Engineer: The target is an N-acetyltransferase from Campylobacterales: MILKAQKYHLEALYQIEQECFGDDIYMLSKNNIAYHIKKGNILIYLSNQKIAGYILTINYKHSIRIYSLAIRQEFLKMGIATKLCQKVIQTSAKKVYLEVRKSNQIAIKLYEKLGFKIIKELPLYYQNEDGLKMLYS

The starting nanobody, numbered sequentially along its chain, is: QVQLVESGGGVVQPGRSLRLSCAASGFTVDEYNMGWYRQAPGKQRELVAYIFPYGGGTRYADSVKGRFTISRDNSKNTMYLQMNSLKPEDTAVYYCARADSAHSAGEYWGQGTQVTVSS

Backbone model:
């Protein structure tokens, strides 16, 4: 079940961020997550009363950017990332952009199956790794 | 069009201070992840300091913690790096960058400013 995140989800979302990105100096802070909850920018996936993952989007005048997407380890390979991305695509009439690590072939294949196309290579966009910019239109 | 222009580099003796500036245009600095990076000759570019939008805090490389401070002034649309207690190993070209997505360095980069710390 996909829901808009609420204030009382903050601690659980921060735990997901720590689980998925805890070794990353770019990890979102609790204050960042709280701000985006307040703005309505975060959708969560509930599975068996647990938050399995989230998608954070930023809505611009002519486009939407998938700013962050994270799935808890125990919920990987259950199609949750696909369902969260589909929700964003299906509820938007706008172009959708994202960036992904060049090495993340699983995510790249997922996005290509959803209709995203690689439009640009981004040198060293991630710590010590190139990124790819992808577009759904 | 997004532009980032670094300034404030120079030649200084060990133990001295410098303040770098990153003047931004085409966007508001408080709305994006931004960072300072440096590249010494023959080395890969590395993160020095990072600042999150909307009061989300800062991050620092271990080598600069306690010595460097990243900040921004929204009225001047400018990001800063205050560098105290400079060491010869801080010698590098310093770049500022803006990231459009989480967990990333940046798509938009300045041209860089040289910092040289030598006696």
């Amino acid at each position: 079940m996909i829901l808009k995140a609420q204030k009382y989800h903050l601690e659980a979302l921060y735990q997901i961020e720590q689980e998925c990105f805890g070794d990353d100096i770019y990890m979102l802070s609790k204050n960042n997550i709280a701000y985006h909850i307040k703005k309505g920018n975060i959708l969560i996936y509930l599975s068996n009363q647990k938050i399995a993952g989230y998608i954070l989007t930023i809505n611009y005048k002519h486009s939407i950017r998938i700013y962050s997407l994270a799935i808890r380890q125990e919920f990987l390979k259950m199609g949750i990332a696909t369902k969260l991305c589909q929700k964003v695509i299906q509820t938007s009439a706008k172009k959708v952009y994202l960036e992904v690590r060049k090495s993340n072939q699983i995510a790249i294949k997922l996005y290509e199956k959803l209709g995203f196309k690689i439009i640009k290579e981004l040198p060293l966009y991630y710590q010590n790794e190139d990124g790819l910019k992808m577009l759904y239109s | 069009q997004v532009q980032l222009v670094e300034s404030g580099g120079g030649v200084v003796q060990p133990g001295r201070s410098l303040r770098l500036s990153c003047a931004a245009s085409g966007f508001t600095v408080d709305e994006y992840n931004m960072g300072w990076y440096r590249q010494a000759p023959g080395k890969q570019r590395e993160l020095v300091a990072y600042i999150f939008p909307y009061g989300g805090g800062t991050r620092y490389a271990d080598s600069v913690k306690g010595r460097f401070t990243i900040s921004r002034d929204n009225s001047k649309n400018t990001m800063y790096l205050q560098m105290n207690s400079l060491k010869p190993e801080d010698t590098a070209v310093y770049y500022c960058a803006r990231a459009d997505s989480a967990h990333s360095a940046g798509e938009y980069w300045g041209q860089g400013t040289q910092v040289t710390v030598s006696s």

Analyst: All structures and binding effects discussed here are computed predictions, not measurements.

Engineer: The first trial is G106L in the binder's CDR3, where Gly106 only grazes target Tyr125. What happens?

Analyst: Predicted binding is far weaker, so the starting design remains the parent. The model finds no reliable placement for the variant. The loop may need glycine's flexibility or lack room for leucine.

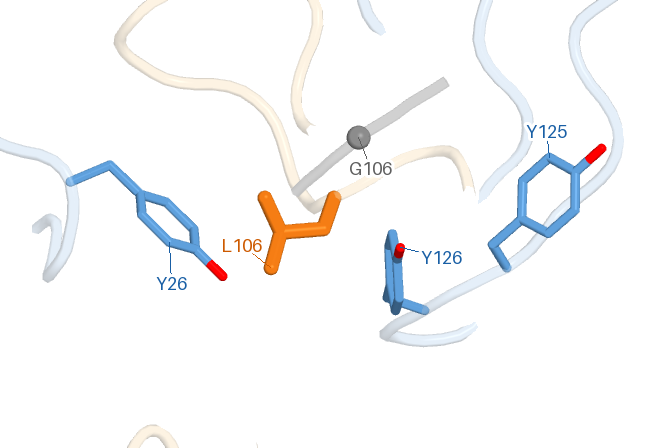
G106L near target Tyr26, Tyr125 and Tyr126, with the old residue gray, the new one orange and target residues blue. The close-ups each come from a single predicted structure, whose polar contacts are dashed; only those that persist from model to model count as bonds in the text.

Engineer: Next come P53L in CDR2 and A105D in CDR3. The backbone of Pro53 hydrogen-bonds to target Asn32, and that of Ala105 to the backbone of target Tyr125.

Analyst: The pair is predicted to strengthen binding, and this design becomes the parent. Leu53 rests against target Tyr67. Asp105 keeps the backbone link and adds hydrogen bonds to target Tyr26 and the backbone of Gln127. Either the nonpolar contact or the polar bonds could be responsible.

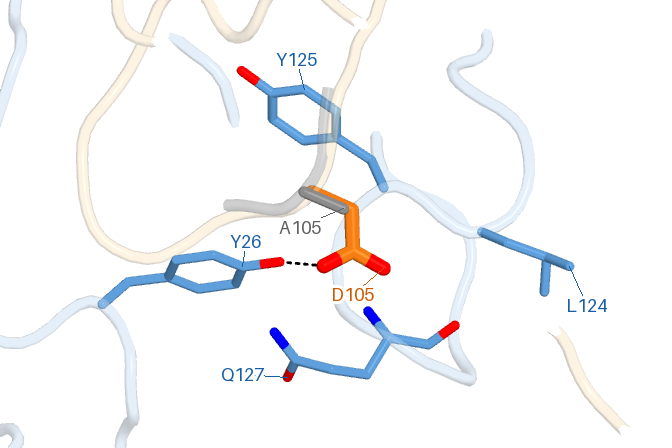
A105D with target Tyr26, Leu124, Tyr125 and Gln127.

Engineer: What about S101T in CDR3? Ser101 hydrogen-bonds to target Tyr125 through both side chain and backbone.

Analyst: Predicted affinity is lower, and serine stays. Thr101 touches target Tyr67 and bonds to Glu99 and Tyr125, but loses the backbone bond. Its extra methyl group may nudge a closely fitted loop out of position.

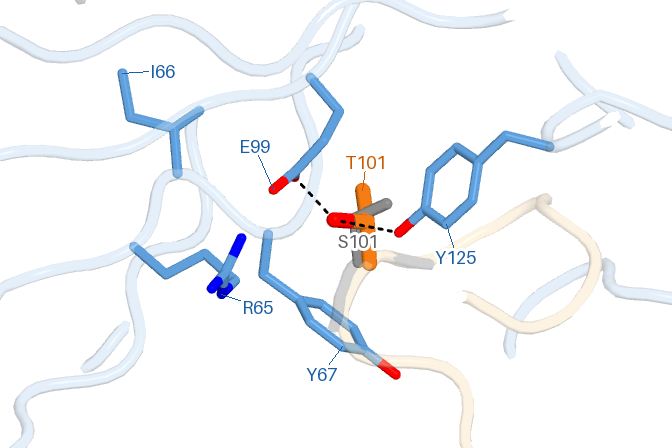
S101T with target Tyr67, Glu99 and Tyr125.

Engineer: And D100Y, next door? Asp100 forms a salt bridge with target Arg65, while sitting near the like charge of target Glu99.

Analyst: That variant is predicted to bind far worse and is dropped. Tyr100 lies against target Arg65, Glu99 and Lys133, without a salt bridge. A small acid probably suits this partly basic patch better than a bulky neutral ring.

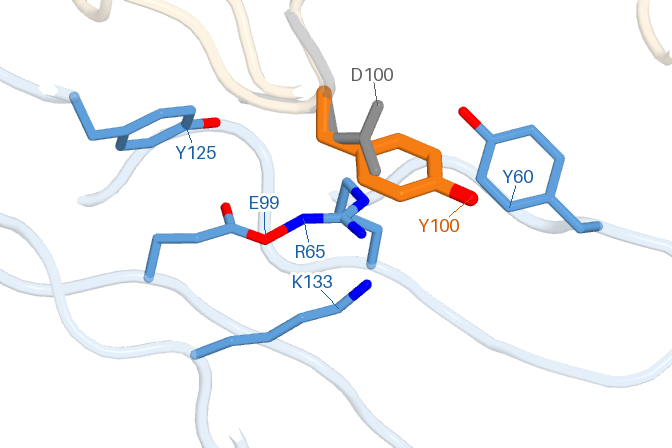
D100Y with target Arg65, Glu99 and Lys133.

Engineer: Now N33D in CDR1 with Y54F in CDR2. Asn33 touches and hydrogen-bonds to target Tyr67, and Tyr54 leans on target Tyr35.

Analyst: Predicted binding is much stronger, and both swaps enter the parent. Asp33 and Phe54 keep the same partners, while binder Leu53 reaches target Ile58 and binder Asp105 gains a hydrogen bond to target Gln127. A carboxylate may accept tyrosine's hydrogen bond better, and the ring at 54 seems not to need its hydroxyl. Neither swap can be credited alone.

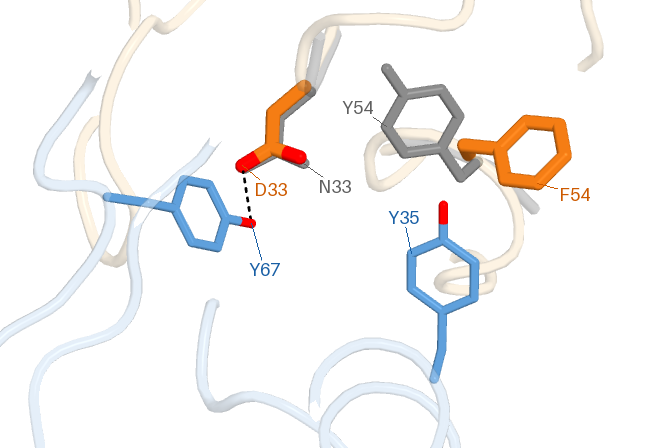
N33D and Y54F with target Tyr35 and Tyr67.

Engineer: How does S101W fare? In this parent, Ser101 contacts target Tyr67 and hydrogen-bonds to Glu99 and Tyr125.

Analyst: By the model, it is far less likely to bind, so the parent stands. No dependable complex emerges. Tryptophan is probably too large for the site, and it lacks serine's hydroxyl.

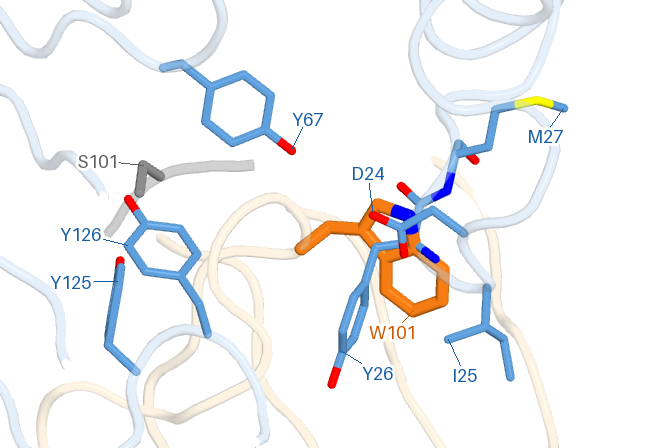
S101W laid onto the parent's pose, with target Tyr26, Tyr67 and Tyr125.

Engineer: Take F54L with S101L. Phe54 sits against target Tyr35, and Ser101 has the same partners as before.

Analyst: Together they are predicted to weaken binding sharply, and neither is kept. The model cannot place this variant with confidence. Leucine at 101 would add bulk and remove hydrogen bonds, though losing the ring at 54 may also matter.

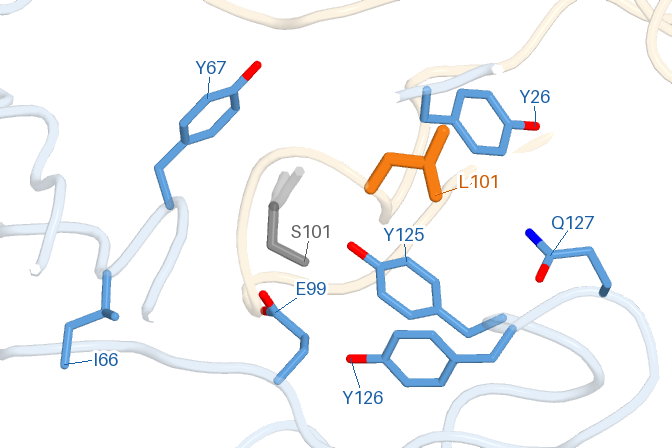
S101L laid onto the parent's pose, with target Tyr67, Glu99 and Tyr125.

Engineer: What of F52H with F54A, both in CDR2? Phe52 nestles against target Tyr26 and Leu28, and Phe54 against target Tyr35.

Analyst: Predicted affinity is much lower, so both phenylalanines stay. His52 instead hydrogen-bonds to target Asn32 and Tyr67, and Ala54 hardly reaches Tyr35. The new polar bonds apparently cannot replace the lost hydrophobic contact, but each swap's share is unknown.

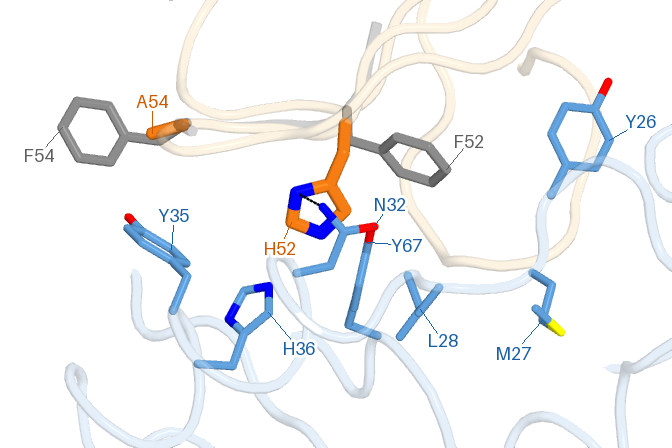
F52H and F54A with target Tyr26, Leu28, Asn32, Tyr35 and Tyr67.

Engineer: Then G56L, also in CDR2. Gly56 makes only glancing contact with target Ser29 and Asn32.

Analyst: This design is predicted to bind better and becomes the parent. Leu56 lies across target Asn32 and Tyr35, probably covering helix surface that glycine leaves open. In CDR1, Glu31 gains contact with target Tyr60 and Arg65, and Tyr32 with Arg65. Binder Asp100 loses its salt bridge to Arg65, so that particular bridge seems dispensable.

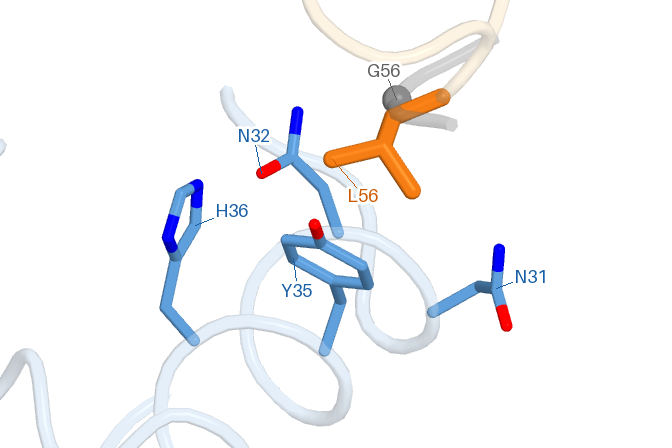
G56L with target Asn31, Asn32, Tyr35 and His36.

Engineer: What does F52V do? Phe52 still lies against target Tyr26 and Leu28.

Analyst: It is predicted to weaken binding greatly and is not carried forward. Val52 makes no lasting target contact, and the binder adopts a different pose. Valine is hydrophobic but short, which suggests that this position needs the ring's reach and shape too.

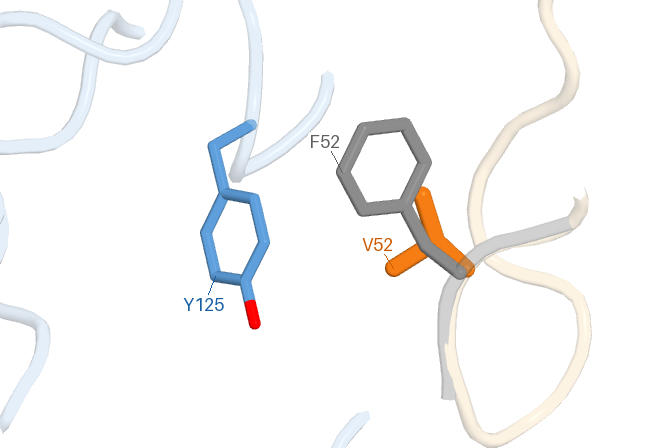
F52V with target Tyr125, the parent laid onto the variant's pose.

Engineer: E107R reverses a charge in CDR3. Glu107 forms salt bridges with target Lys120 and Lys133, touches Leu122 and Tyr125, and sits near the target's acidic Glu99.

Analyst: Predicted affinity is about the same, and the parent is retained. Arg107 trades those contacts for a backbone hydrogen bond with target Tyr125. Binder Asp100 shifts from target Arg65 and Lys133 toward Glu99 and Tyr125. The contacts do not readily explain why losing the salt bridges costs so little.

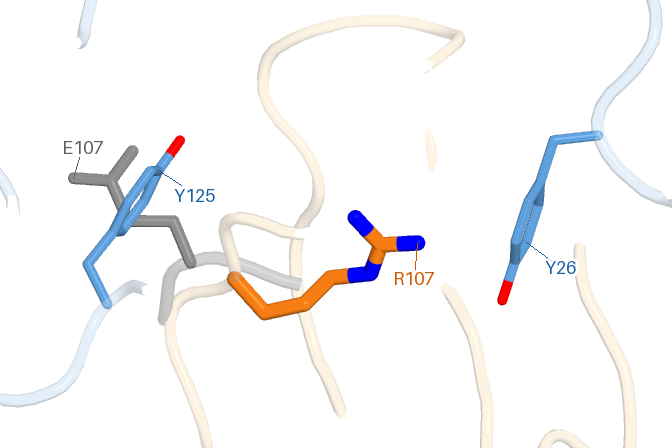
E107R with target Tyr26 and Tyr125, the parent laid onto the variant's pose.

Engineer: How about L56E with D105S? Leu56 covers target Asn32 and Tyr35. Asp105 bonds to target Tyr26 and the Tyr125 backbone, and touches Gln127.

Analyst: The pair is predicted to bind much worse and is set aside. Glu56 still contacts Asn32 and Tyr35. Ser105 bonds to the backbone of target Leu124 and Tyr125 but leaves Tyr26 and Gln127. The cost could come from a charge against the helix, the loss of aspartate's contacts, or both.

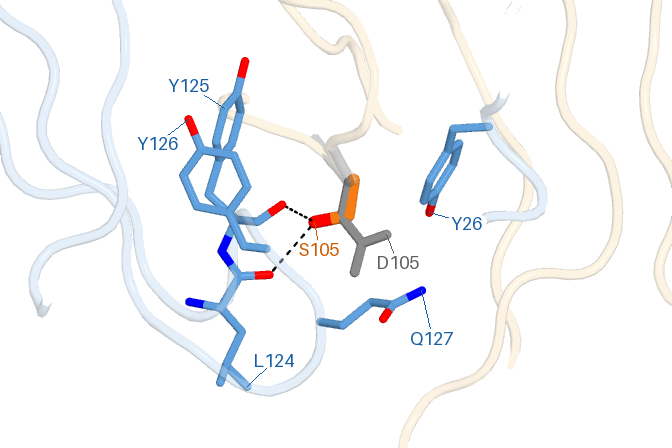
D105S with target Tyr26, Leu124, Tyr125 and Gln127.

Engineer: In CDR1, there is Y32W with D33Y. Tyr32 rests on target Tyr60 and Arg65, and Asp33 hydrogen-bonds to target Tyr67.

Analyst: Predicted binding is far weaker, leaving the parent unchanged. The model gives no trustworthy arrangement to inspect. Enlarging both neighbours may crowd the target's strands, though either swap alone might be enough.

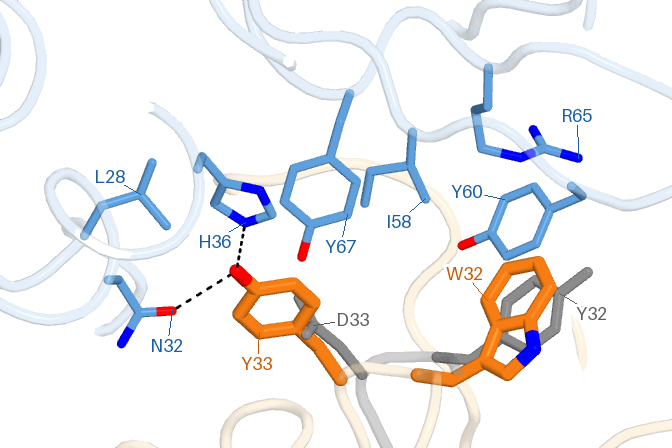
Y32W and D33Y with target Tyr60, Arg65 and Tyr67.

Engineer: And S101G? It removes the side chain from a residue that contacts target Tyr67 and bonds to Glu99 and Tyr125.

Analyst: The model makes this variant much less likely to bind, so Ser101 stays. Gly101 only brushes target Tyr60, Arg65, Tyr97 and Glu99, and binder Asp105 no longer rests against target Gln127. Taken with the larger replacements, this suggests the site needs both small size and a well-placed hydroxyl.

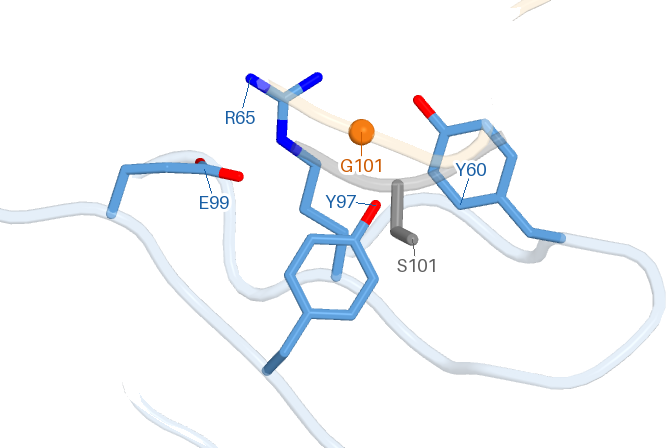
S101G with target Tyr60, Arg65, Tyr97 and Glu99, the parent laid onto the variant's pose.

Engineer: What about L53K in CDR2? Leu53 touches target Ile58 and Tyr67.

Analyst: Predicted binding is essentially unchanged, and leucine is kept. Lys53 holds on to Tyr67 but not Ile58. Binder Asp100 regains its bridge to target Arg65, while binder Glu31 and Tyr32 lose contacts. Lysine's long hydrocarbon stem may partly stand in for leucine.

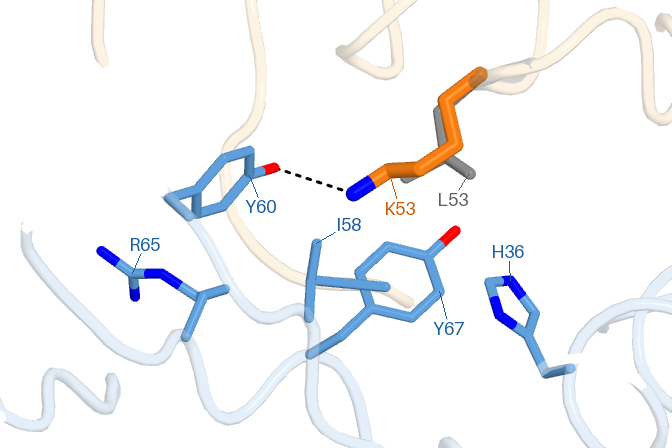
L53K with target Ile58, Arg65 and Tyr67.

Engineer: Which design is best overall?

Analyst: The one carrying N33D, P53L, Y54F, G56L and A105D. Its predicted binding is far stronger than the starting design's, and its interface is modelled with confidence. Its sequence is: QVQLVESGGGVVQPGRSLRLSCAASGFTVDEYDMGWYRQAPGKQRELVAYIFLFGLGTRYADSVKGRFTISRDNSKNTMYLQMNSLKPEDTAVYYCARADSAHSDGEYWGQGTQVTVSS

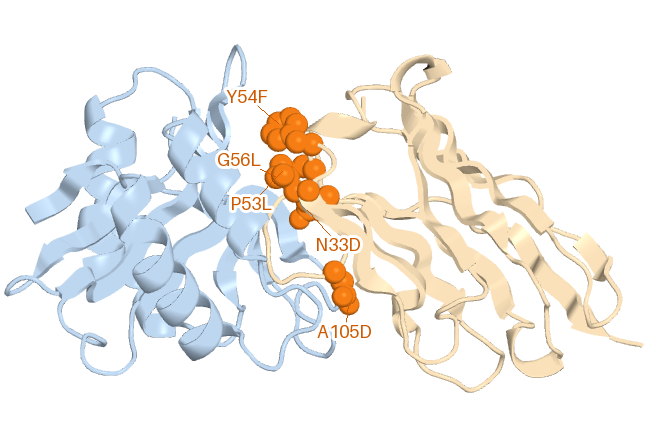
The whole final complex, with the target pale blue, the binder pale orange and side chains that differ from the start as orange spheres.

Engineer: So what does this target want from a binder?

Analyst: The predictions favor a closely fitted, polar CDR3. Serine at 101, linking target Glu99 and Tyr125, is preferred to every replacement tried. They also favor aspartate at 100 and glycine at 106. Aspartates at 105 and in CDR1 at 33 bond to target Tyr26 and Tyr67 respectively, though their support comes only from paired swaps.

In CDR2 they favor hydrophobic side chains: phenylalanine at 52 against target Tyr26 and Leu28, leucine at 56 over Asn32 and Tyr35, and probably a ring at 54. Framework residues Tyr37, Leu47 and Tyr50 also surround target Tyr26, but are untested. Binder position 53 tolerates lysine and 107 tolerates arginine, without predicted gain.

The predictions argue against bulk at 100, 101 or 106, stripping the hydroxyl from 101, shrinking 52, enlarging 32 and 33 together, and pairing an acid at 56 with serine at 105.